The binder covers a largely greasy patch on its target, a thioesterase from an Acidobacteriota bacterium. The patch consists of an N-terminal helix rich in phenylalanine and leucine, part of a second helix, and nearby loops, with arginines around the rim. The binder is a helical minibinder of 82 residues.

Target sequence: MLLFFRVAFIILRNLFRRRKDMLDASVLRLRVWPTDMDLNFHLNDGRYVSLTGLGRLDLMSRTRLLRRAIKRGWYPVVGGIVIRYRREIKAFEKFTLHSRIAGWDEKWFYFEHRFETNGTVAALAYSRGVMRNREGAVPARDVLALIGYNEPSPALPEIVSKFL

Starting binder: DEEEREELVESIDRLAEAIEEEGDGVLEEIVELIRGREELKGYRHEFIEAMSDAFELVIGSDDPEAQRFFGELFNRLKKELR

Backbone model:
Amino acid sequence: MLLFFRVAFIILRNLFRRRKDMLDASVLRLRVWPTDMDLNFHLNDGRYVSLTGLGRLDLMSRTRLLRRAIKRGWYPVVGGIVIRYRREIKAFEKFTLHSRIAGWDEKWFYFEHRFETNGTVAALAYSRGVMRNREGAVPARDVLALIGYNEPSPALPEIVSKFL
Amino acid sequence: DEEEREELVESIDRLAEAIEEEGDGVLEEIVELIRGREELKGYRHEFIEAMSDAFELVIGSDDPEAQRFFGELFNRLKKELR
């Protein structure tokens, strides 16, 4: 139930926000709730992974890619994530999730996710994703064409090349 | 117009936070939180549209319990937002 509403409200607010360029960062303002906690009353290590999905969703929704993809029968699939934890986020603590498209290759889109609290980085993650349909993976060029983006990929960070 | 959009986005964010604070509360409590946001009453079509898109993402799961639960939720929200 909580995930459904998190998704729904991201989509809802993006109906009223200005359309953003594809490379502009997403910022989500979040809080650690009881359903997000581990036994030590901090944000669960696996929950960071789930939250990066919301960041990717915000990016797709604010560029209007999401609605167009749904109409085409495309759905997003995460193909990997690397995450480095630097500092715990405590029970009930507010934090921000900053997500951006770091680049792409012929198949994958690569995302940077930065978890921040009180002006410090609590975790840094990179993920890769692809849109799929019944026939398989949708080439990155077709996704870019759908949103009318025709510039080359930014240079990919070294960590992406090493671990994804 | 820009200021009005910002206030609307802020109201949506406050509603989302209130629902998250409820956690796994019963559906009736969530409906009452949504109805309590009088400033969102004029945006029922947009609400229904966003919930429909969220539901389409859930339909992609092969979990019959999730499909039933969110189907009931979506139907109730449509009724309350009519």
């Amino acid at each position: 139930m909580l995930l459904f509403f998190r998704v729904a409200f991201i989509i809802l607010r993006n109906l009223f926000r200005r359309r953003k360029d594809m490379l502009d960062a997403s910022v989500l303002r979040l809080r650690v709730w009881p359903t997000d906690m581990d036994l030590n009353f901090h944000l669960n290590d696996g929950r960071y992974v789930s939250l990066t999905g919301l960041g990717r969703l915000d990016l797709m929704s604010r560029t209007r890619l999401l609605r167009r993809a749904i109409k085409r029968g495309w759905y997003p699939v995460v193909g990997g994530i690397v995450i480095r934890y630097r500092r715990e986020i405590k029970a009930f603590e507010k934090f921000t999730l900053h997500s951006r498209i770091a680049g792409w290759d012929e198949k994958w889109f690569y995302f940077e996710h930065r978890f921040e609290t009180n002006g410090t980085v609590a975790a840094l993650a990179y993920s890769r994703g692809v849109m799929r349909n019944r026939e398989g993976a949708v080439p990155a060029r077709d996704v870019l064409a759908l949103i009318g983006y025709n510039e080359p990929s930014p240079a990919l960070p070294e960590i992406v090349s090493k671990f994804l | 117009d820009e200021e009005e959009r910002e206030e609307l986005v802020e109201s949506i964010d406050r509603l989302a936070e209130a629902i998250e604070e409820e956690g796994d509360g019963v559906l009736e409590e969530i409906v009452e939180l949504i109805r309590g946001r009088e400033e969102l009453k004029g945006y029922r079509h947009e609400f229904i549209e966003a919930m429909s898109d969220a539901f389409e993402l859930v339909i992609g799961s092969d979990d019959p319990e999730a499909q039933r639960f969110f189907g009931e939720l979506f139907n109730r929200l449509k009724k309350e937002l009519r």

None of these binders has been made or tested; structures and binding effects alike are computed. Each round alters the parent, the best design so far, and all substitutions are in the binder.

Suppose someone swaps in A50→G. Would that be an upgrade for modelled binding?

Prediction: No, a large downgrade. In the parent, A50 in helix 3 rests against target I11 and L12; with glycine, the binder has no reliable placement. Glycine removes the contacting methyl group and tends to loosen helices, and either effect could be responsible.

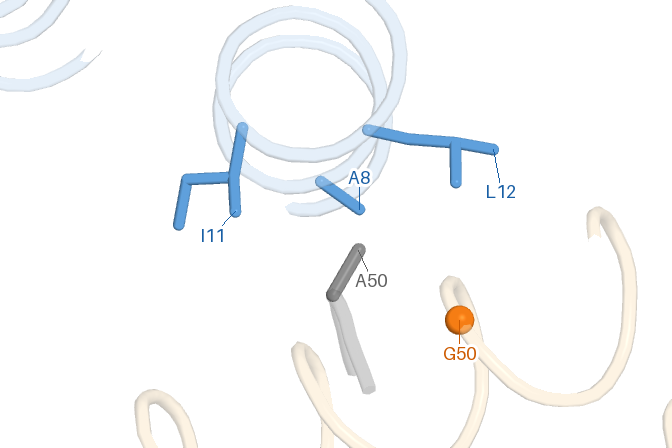
A50→G, with the old side chain in gray, the new in orange, and target A8, I11 and L12 in blue. Only one of the repeated predictions is pictured each time, with dashes for its possible hydrogen bonds; the description keeps to bonds found in a majority of the models.

What is the expected binding outcome of D13→E, E17→D and E56→L together?

Prediction: A reduction. In helix 1, the longer E13 keeps the salt bridge to target R13 and adds target R29, but the shorter D17 loses the bridge to target R31 and only grazes target W33. Position 56 in helix 3, previously without a steady partner, merely brushes target I70. Elsewhere, binder R5 gains packing on target F16, while binder E49 loses it on target R67. The losses may outweigh the gains, though no single substitution can be blamed.

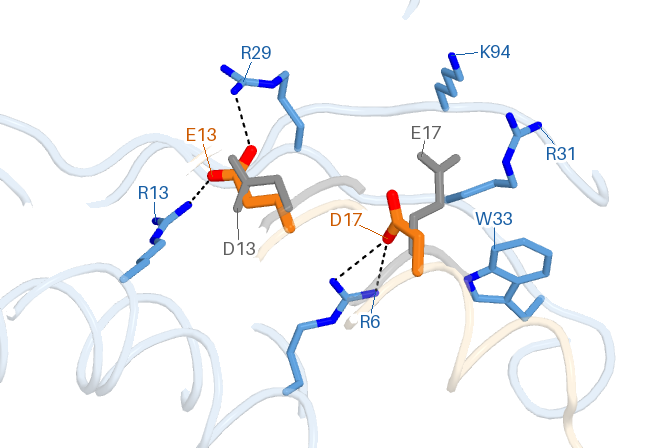
D13→E and E17→D, with target R13, R29, R31 and W33.

With A50→P, D53→A and F69→W, does the modelled binder become less sticky toward the target?

Prediction: Yes, far less sticky. Besides the A50 contacts, the parent has D53 in helix 3 pairing with target R67 and touching target I70, and F69 in helix 4 against target M1. The variant finds no dependable pose. Proline disrupting helix 3 is a plausible cause, as is removing the charge.

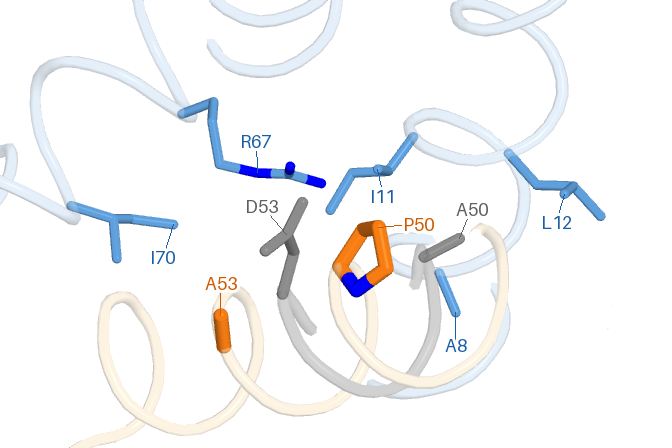
D53→A and A50→P laid onto the parent's pose, with target I11, L12, R67 and I70.

So if we introduce E46→P, does predicted binding go down?

Prediction: Yes, it drops sharply. E46, early in helix 3, lies against target L15 and F16, and with proline the binding arrangement becomes uncertain. Even a charged side chain has carbons that can cover a greasy surface. Proline probably sacrifices that reach while constraining the backbone.

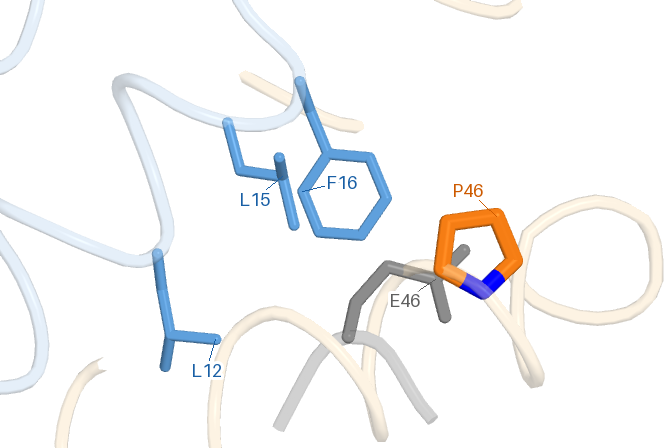
E46→P, with target L12, L15 and F16.

True or false: A54→E would boost the binder's computed affinity?

Prediction: False; affinity goes far down. A54 in helix 3 nestles among target F4, V7 and A8, and the glutamate variant yields no convincing complex. This snug, nonpolar site seems to lack room for a longer side chain, and burying a charge is costly.

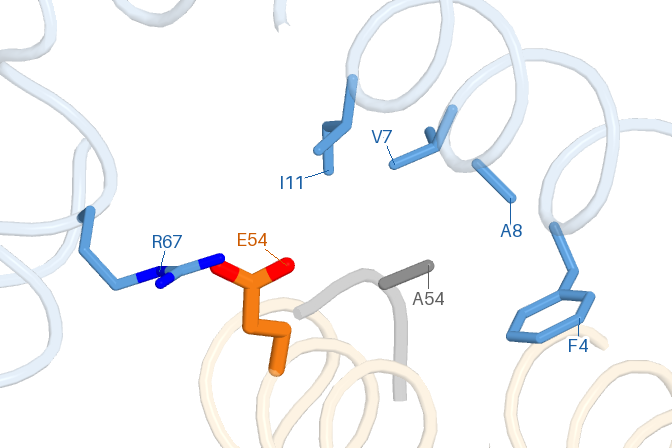
A54→E laid onto the parent's pose, with target F4, V7 and A8.

Can anyone tell me whether A16→Q improves the expected affinity?

Prediction: No, affinity drops steeply. A16 in helix 1 sits against target F9; with glutamine, the binder cannot be placed with confidence. Alanine likely lets the helix approach that ring more closely than a long polar side chain can.

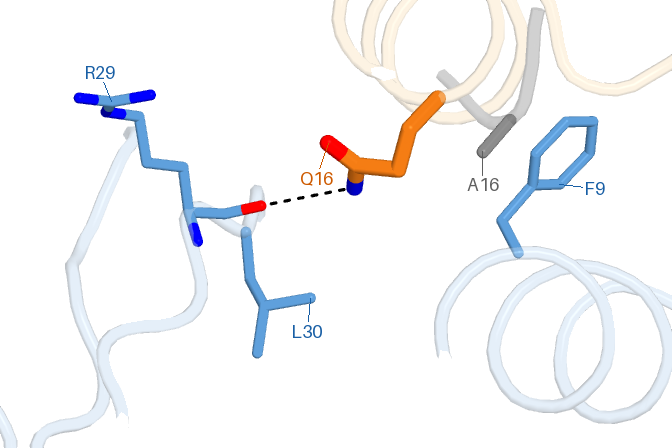
A16→Q, with target F9, R29 and L30.

Suppose we swap in L8→F, A54→L and F70→W. Is that an upgrade for computed binding?

Prediction: No, a severe downgrade. In the parent, L8 in helix 1 meets target F16, A54 fills its niche beside target F4, and F70 in helix 4 touches target M1 and F4. With all three enlarged, no clear pose emerges. Crowding is a reasonable guess, and would fit both substitutions seen at position 54.

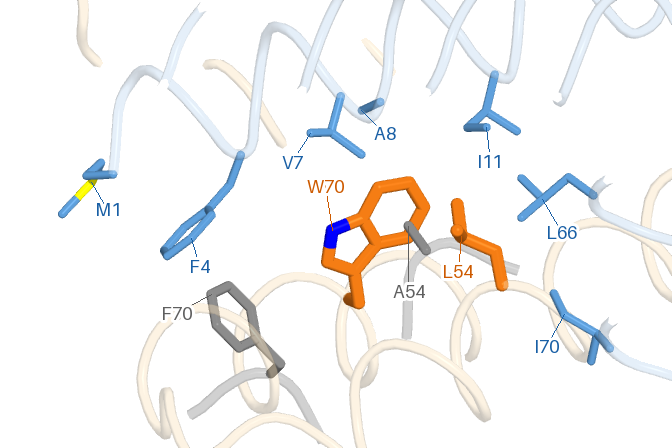
A54→L and F70→W, with target M1, F4, V7 and A8.

What does G23→F do to modelled binding?

Prediction: A large reduction. G23 lies in a binder loop with no lasting target contact, yet the variant has no settled position on the target. The contacts do not explain this; perhaps the turn needs glycine's flexibility or small size.

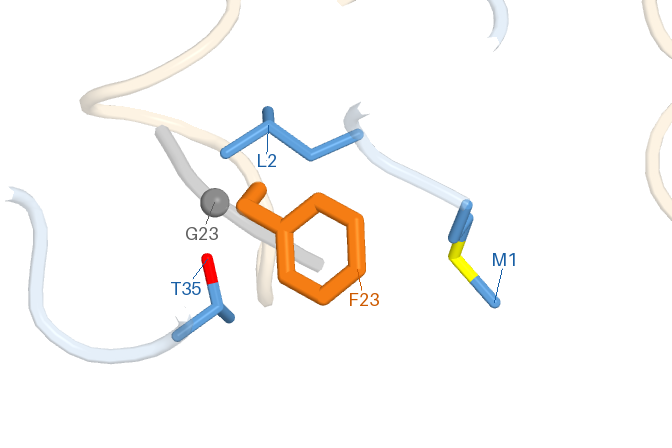
G23→F, with target M1, L2 and T35.

With E2→D, Y43→R and D53→N, should we expect a less sticky binder?

Prediction: Yes, much less sticky. The parent's E2 in helix 1 skims target R18, its loop residue Y43 leans on target F16, and its D53 pairs with target R67. The variant's placement is unreliable. Losing a ring and a salt bridge could both matter, as could added positive charge near an arginine-rich surface.

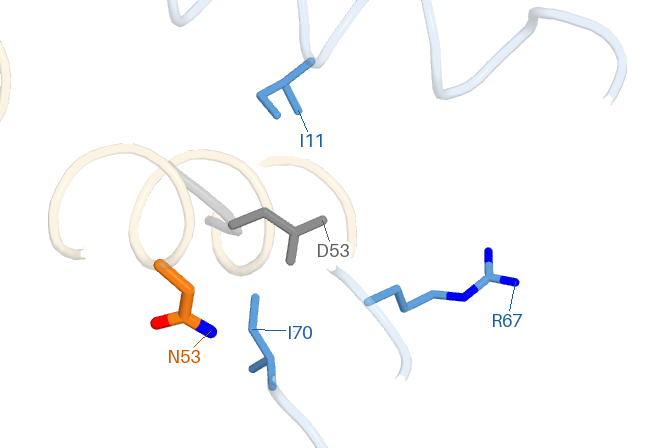
D53→N, with target I11, R67 and I70.

If I introduce I12→N, does computed binding go down?

Prediction: Yes, it falls a long way. Binder I12 in helix 1 is surrounded by target F9, L12, R13 and F16, and asparagine leaves no trustworthy pose. An amide here would presumably give up water without finding good hydrogen bonds in return.

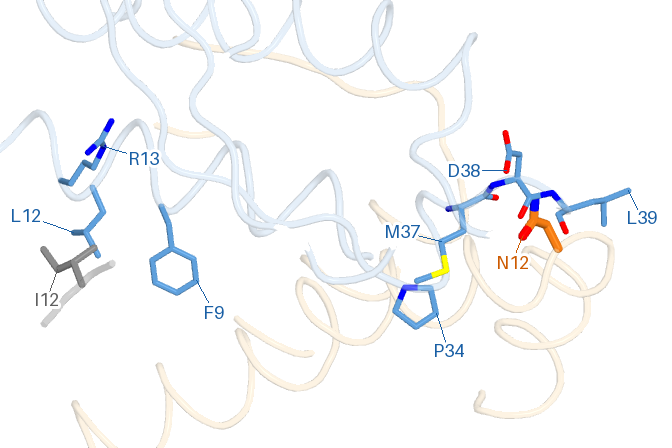
I12→N laid onto the parent's pose, with target F9, L12 and R13.

True or false: E17→V, G23→M and E46→F would raise predicted affinity?

Prediction: False; affinity goes down greatly. The parent's bridge from E17 to target R31 cannot form with valine, and a bulky ring replaces E46 where it lies on target L15 and F16. No well-defined complex results. All three positions have figured in earlier setbacks, so any might contribute.

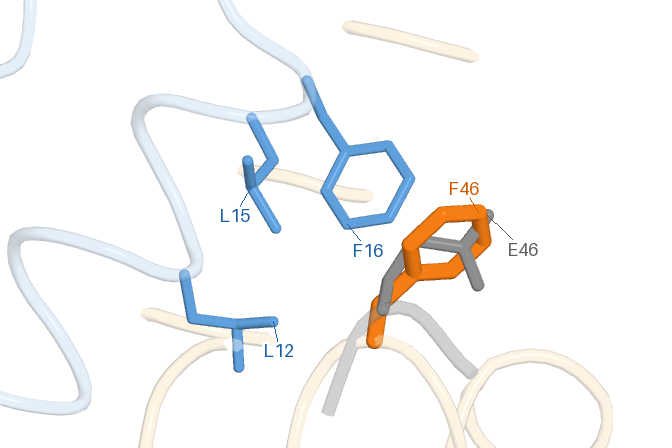
E46→F, with target L12, L15 and F16.

Could you tell me whether F70→Y improves the modelled affinity?

Prediction: Yes, affinity improves greatly. F70 touches target M1 and F4, whereas Y70 keeps only F4. Nearby, binder L73 moves from target F5 to M1, and binder L77 gains target F4 and F5. The added hydroxyl shows no hydrogen bond to the target, so the benefit may come from helix 4 settling differently. This variant becomes the parent.

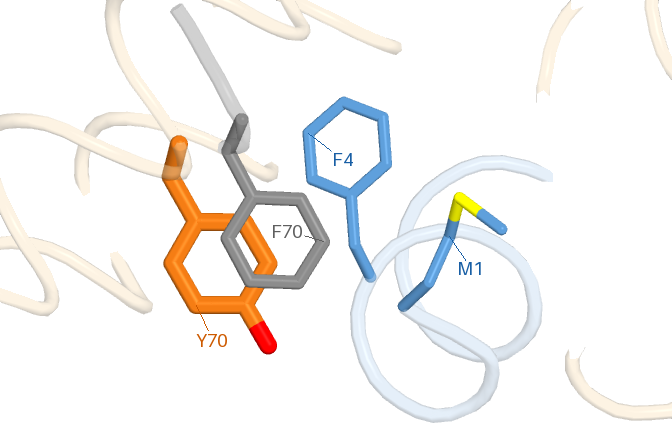
F70→Y, with target M1 and F4.

Suppose this parent receives E17→A, G25→F and A50→I. Would that upgrade predicted binding?

Prediction: No, it is a major downgrade. In the parent, E17 engages target R31 and W33, loop residue G25 grazes target M1, and A50 meets target I11 and L12. The variant lacks a credible pose. Position 50 may need alanine's particular size, although the lost bridge and altered loop cloud that inference.

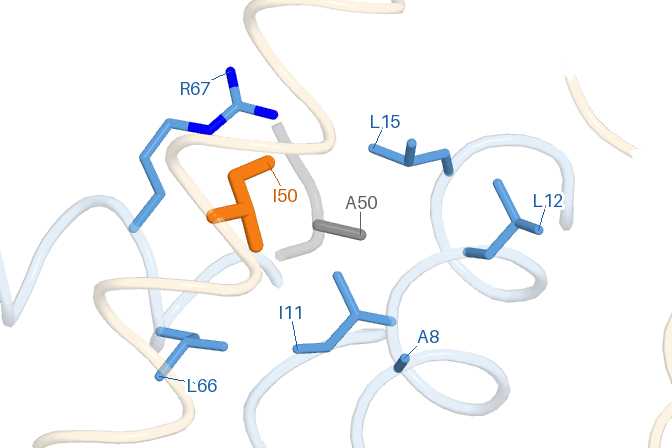
A50→I, with target A8, I11, L12 and L15.

What is the computed binding outcome of I12→V, G60→L and F69→Y?

Prediction: An improvement. G60 in helix 3 has no regular partner, but L60 reaches target I70, G73 and Y75. V12 stays hydrophobic, unlike the earlier asparagine, retaining target L12, R13 and F16 and regaining F9, which the parent's I12 no longer meets. Position 69 trades a faint touch on target M1 for one on target L2. Packing is lost between binder I19 and target F5, binder E20 and target L2, and binder L77 and target F4. The new leucine patch is an appealing explanation, but is not tried alone. All three substitutions carry forward, alongside Y70.

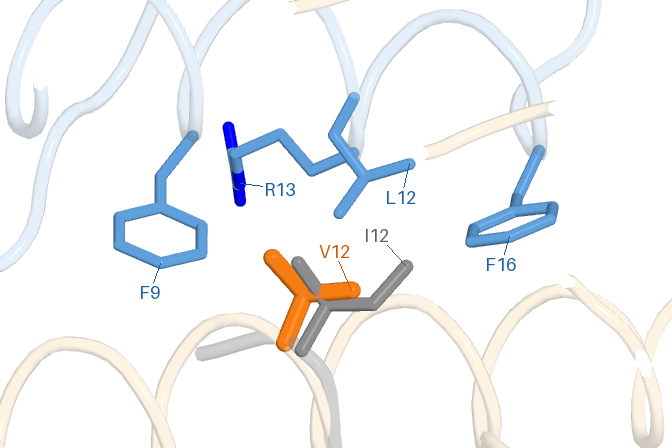
I12→V, with target F9, L12, R13 and F16.

With L27→A, does the modelled binder become less sticky?

Prediction: Yes, less sticky. L27 in helix 2 only brushes target F5, and alanine makes no steady contact. Binder I19 recovers target F5, but binder L60 loses target I70 and G73, and binder L73 loses target F4. These scattered changes suggest that L27 helps hold the contacting helices in position.

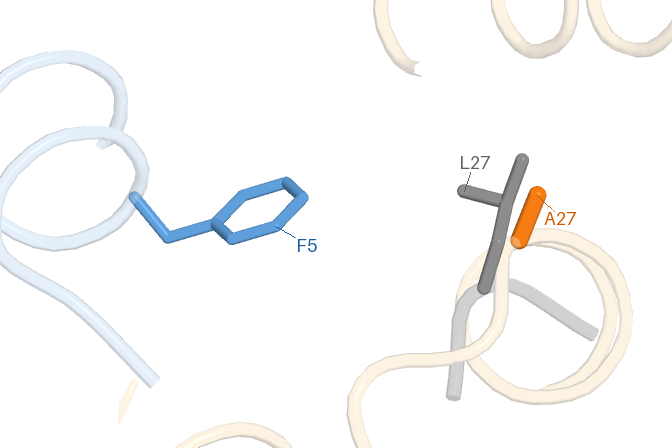
L27→A, with target F5.

So if I introduce E49→A, does expected binding go down?

Prediction: No, it holds about steady. E49 in helix 3 lies against target L15 and R67 and forms a salt bridge with the latter, while alanine scarcely reaches that arginine. Binder I19 regains target F5. That gain may compensate, or binder D53 may be partner enough for target R67. The parent keeps E49.

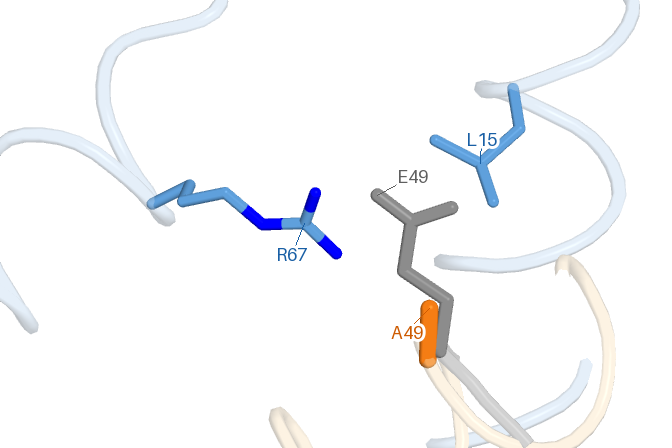
E49→A, with target L15 and R67.

The best design overall carries I12→V, G60→L, F69→Y and F70→Y. It has a confidently modelled interface and is predicted to bind far better than the starting binder.

Final binder: DEEEREELVESVDRLAEAIEEEGDGVLEEIVELIRGREELKGYRHEFIEAMSDAFELVILSDDPEAQRYYGELFNRLKKELR

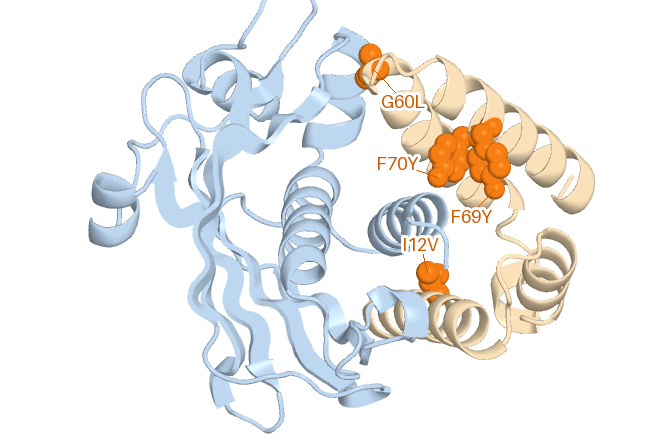
The whole final complex, with the target in pale blue, the binder in pale orange, and side chains that differ from the start as orange spheres.

What, then, does this target want from a binder? The predictions favor a close hydrophobic fit around its N-terminal helix. That means alanine at binder positions 16, 50 and 54, and a branched nonpolar residue, valine or isoleucine, at 12. Binder L8, Y43 and E46 cover target F16. Tyrosine is favored at 70, against target F4, and leucine at 27 appears to give support. Leucine at 60 extends the interface toward target Y75, though its benefit is seen only together with V12 and Y69.

At the rim, the favored design sets acidic residues 13, 17, 20 and 53 against target R13, R31, R6 and R67 respectively, while the bridge from 49 looks dispensable. The predictions argue against polar side chains at 12, 16 or 54, extra bulk at the close-fitting alanines, proline in helix 3, and large residues in place of the binder's loop glycine at 23.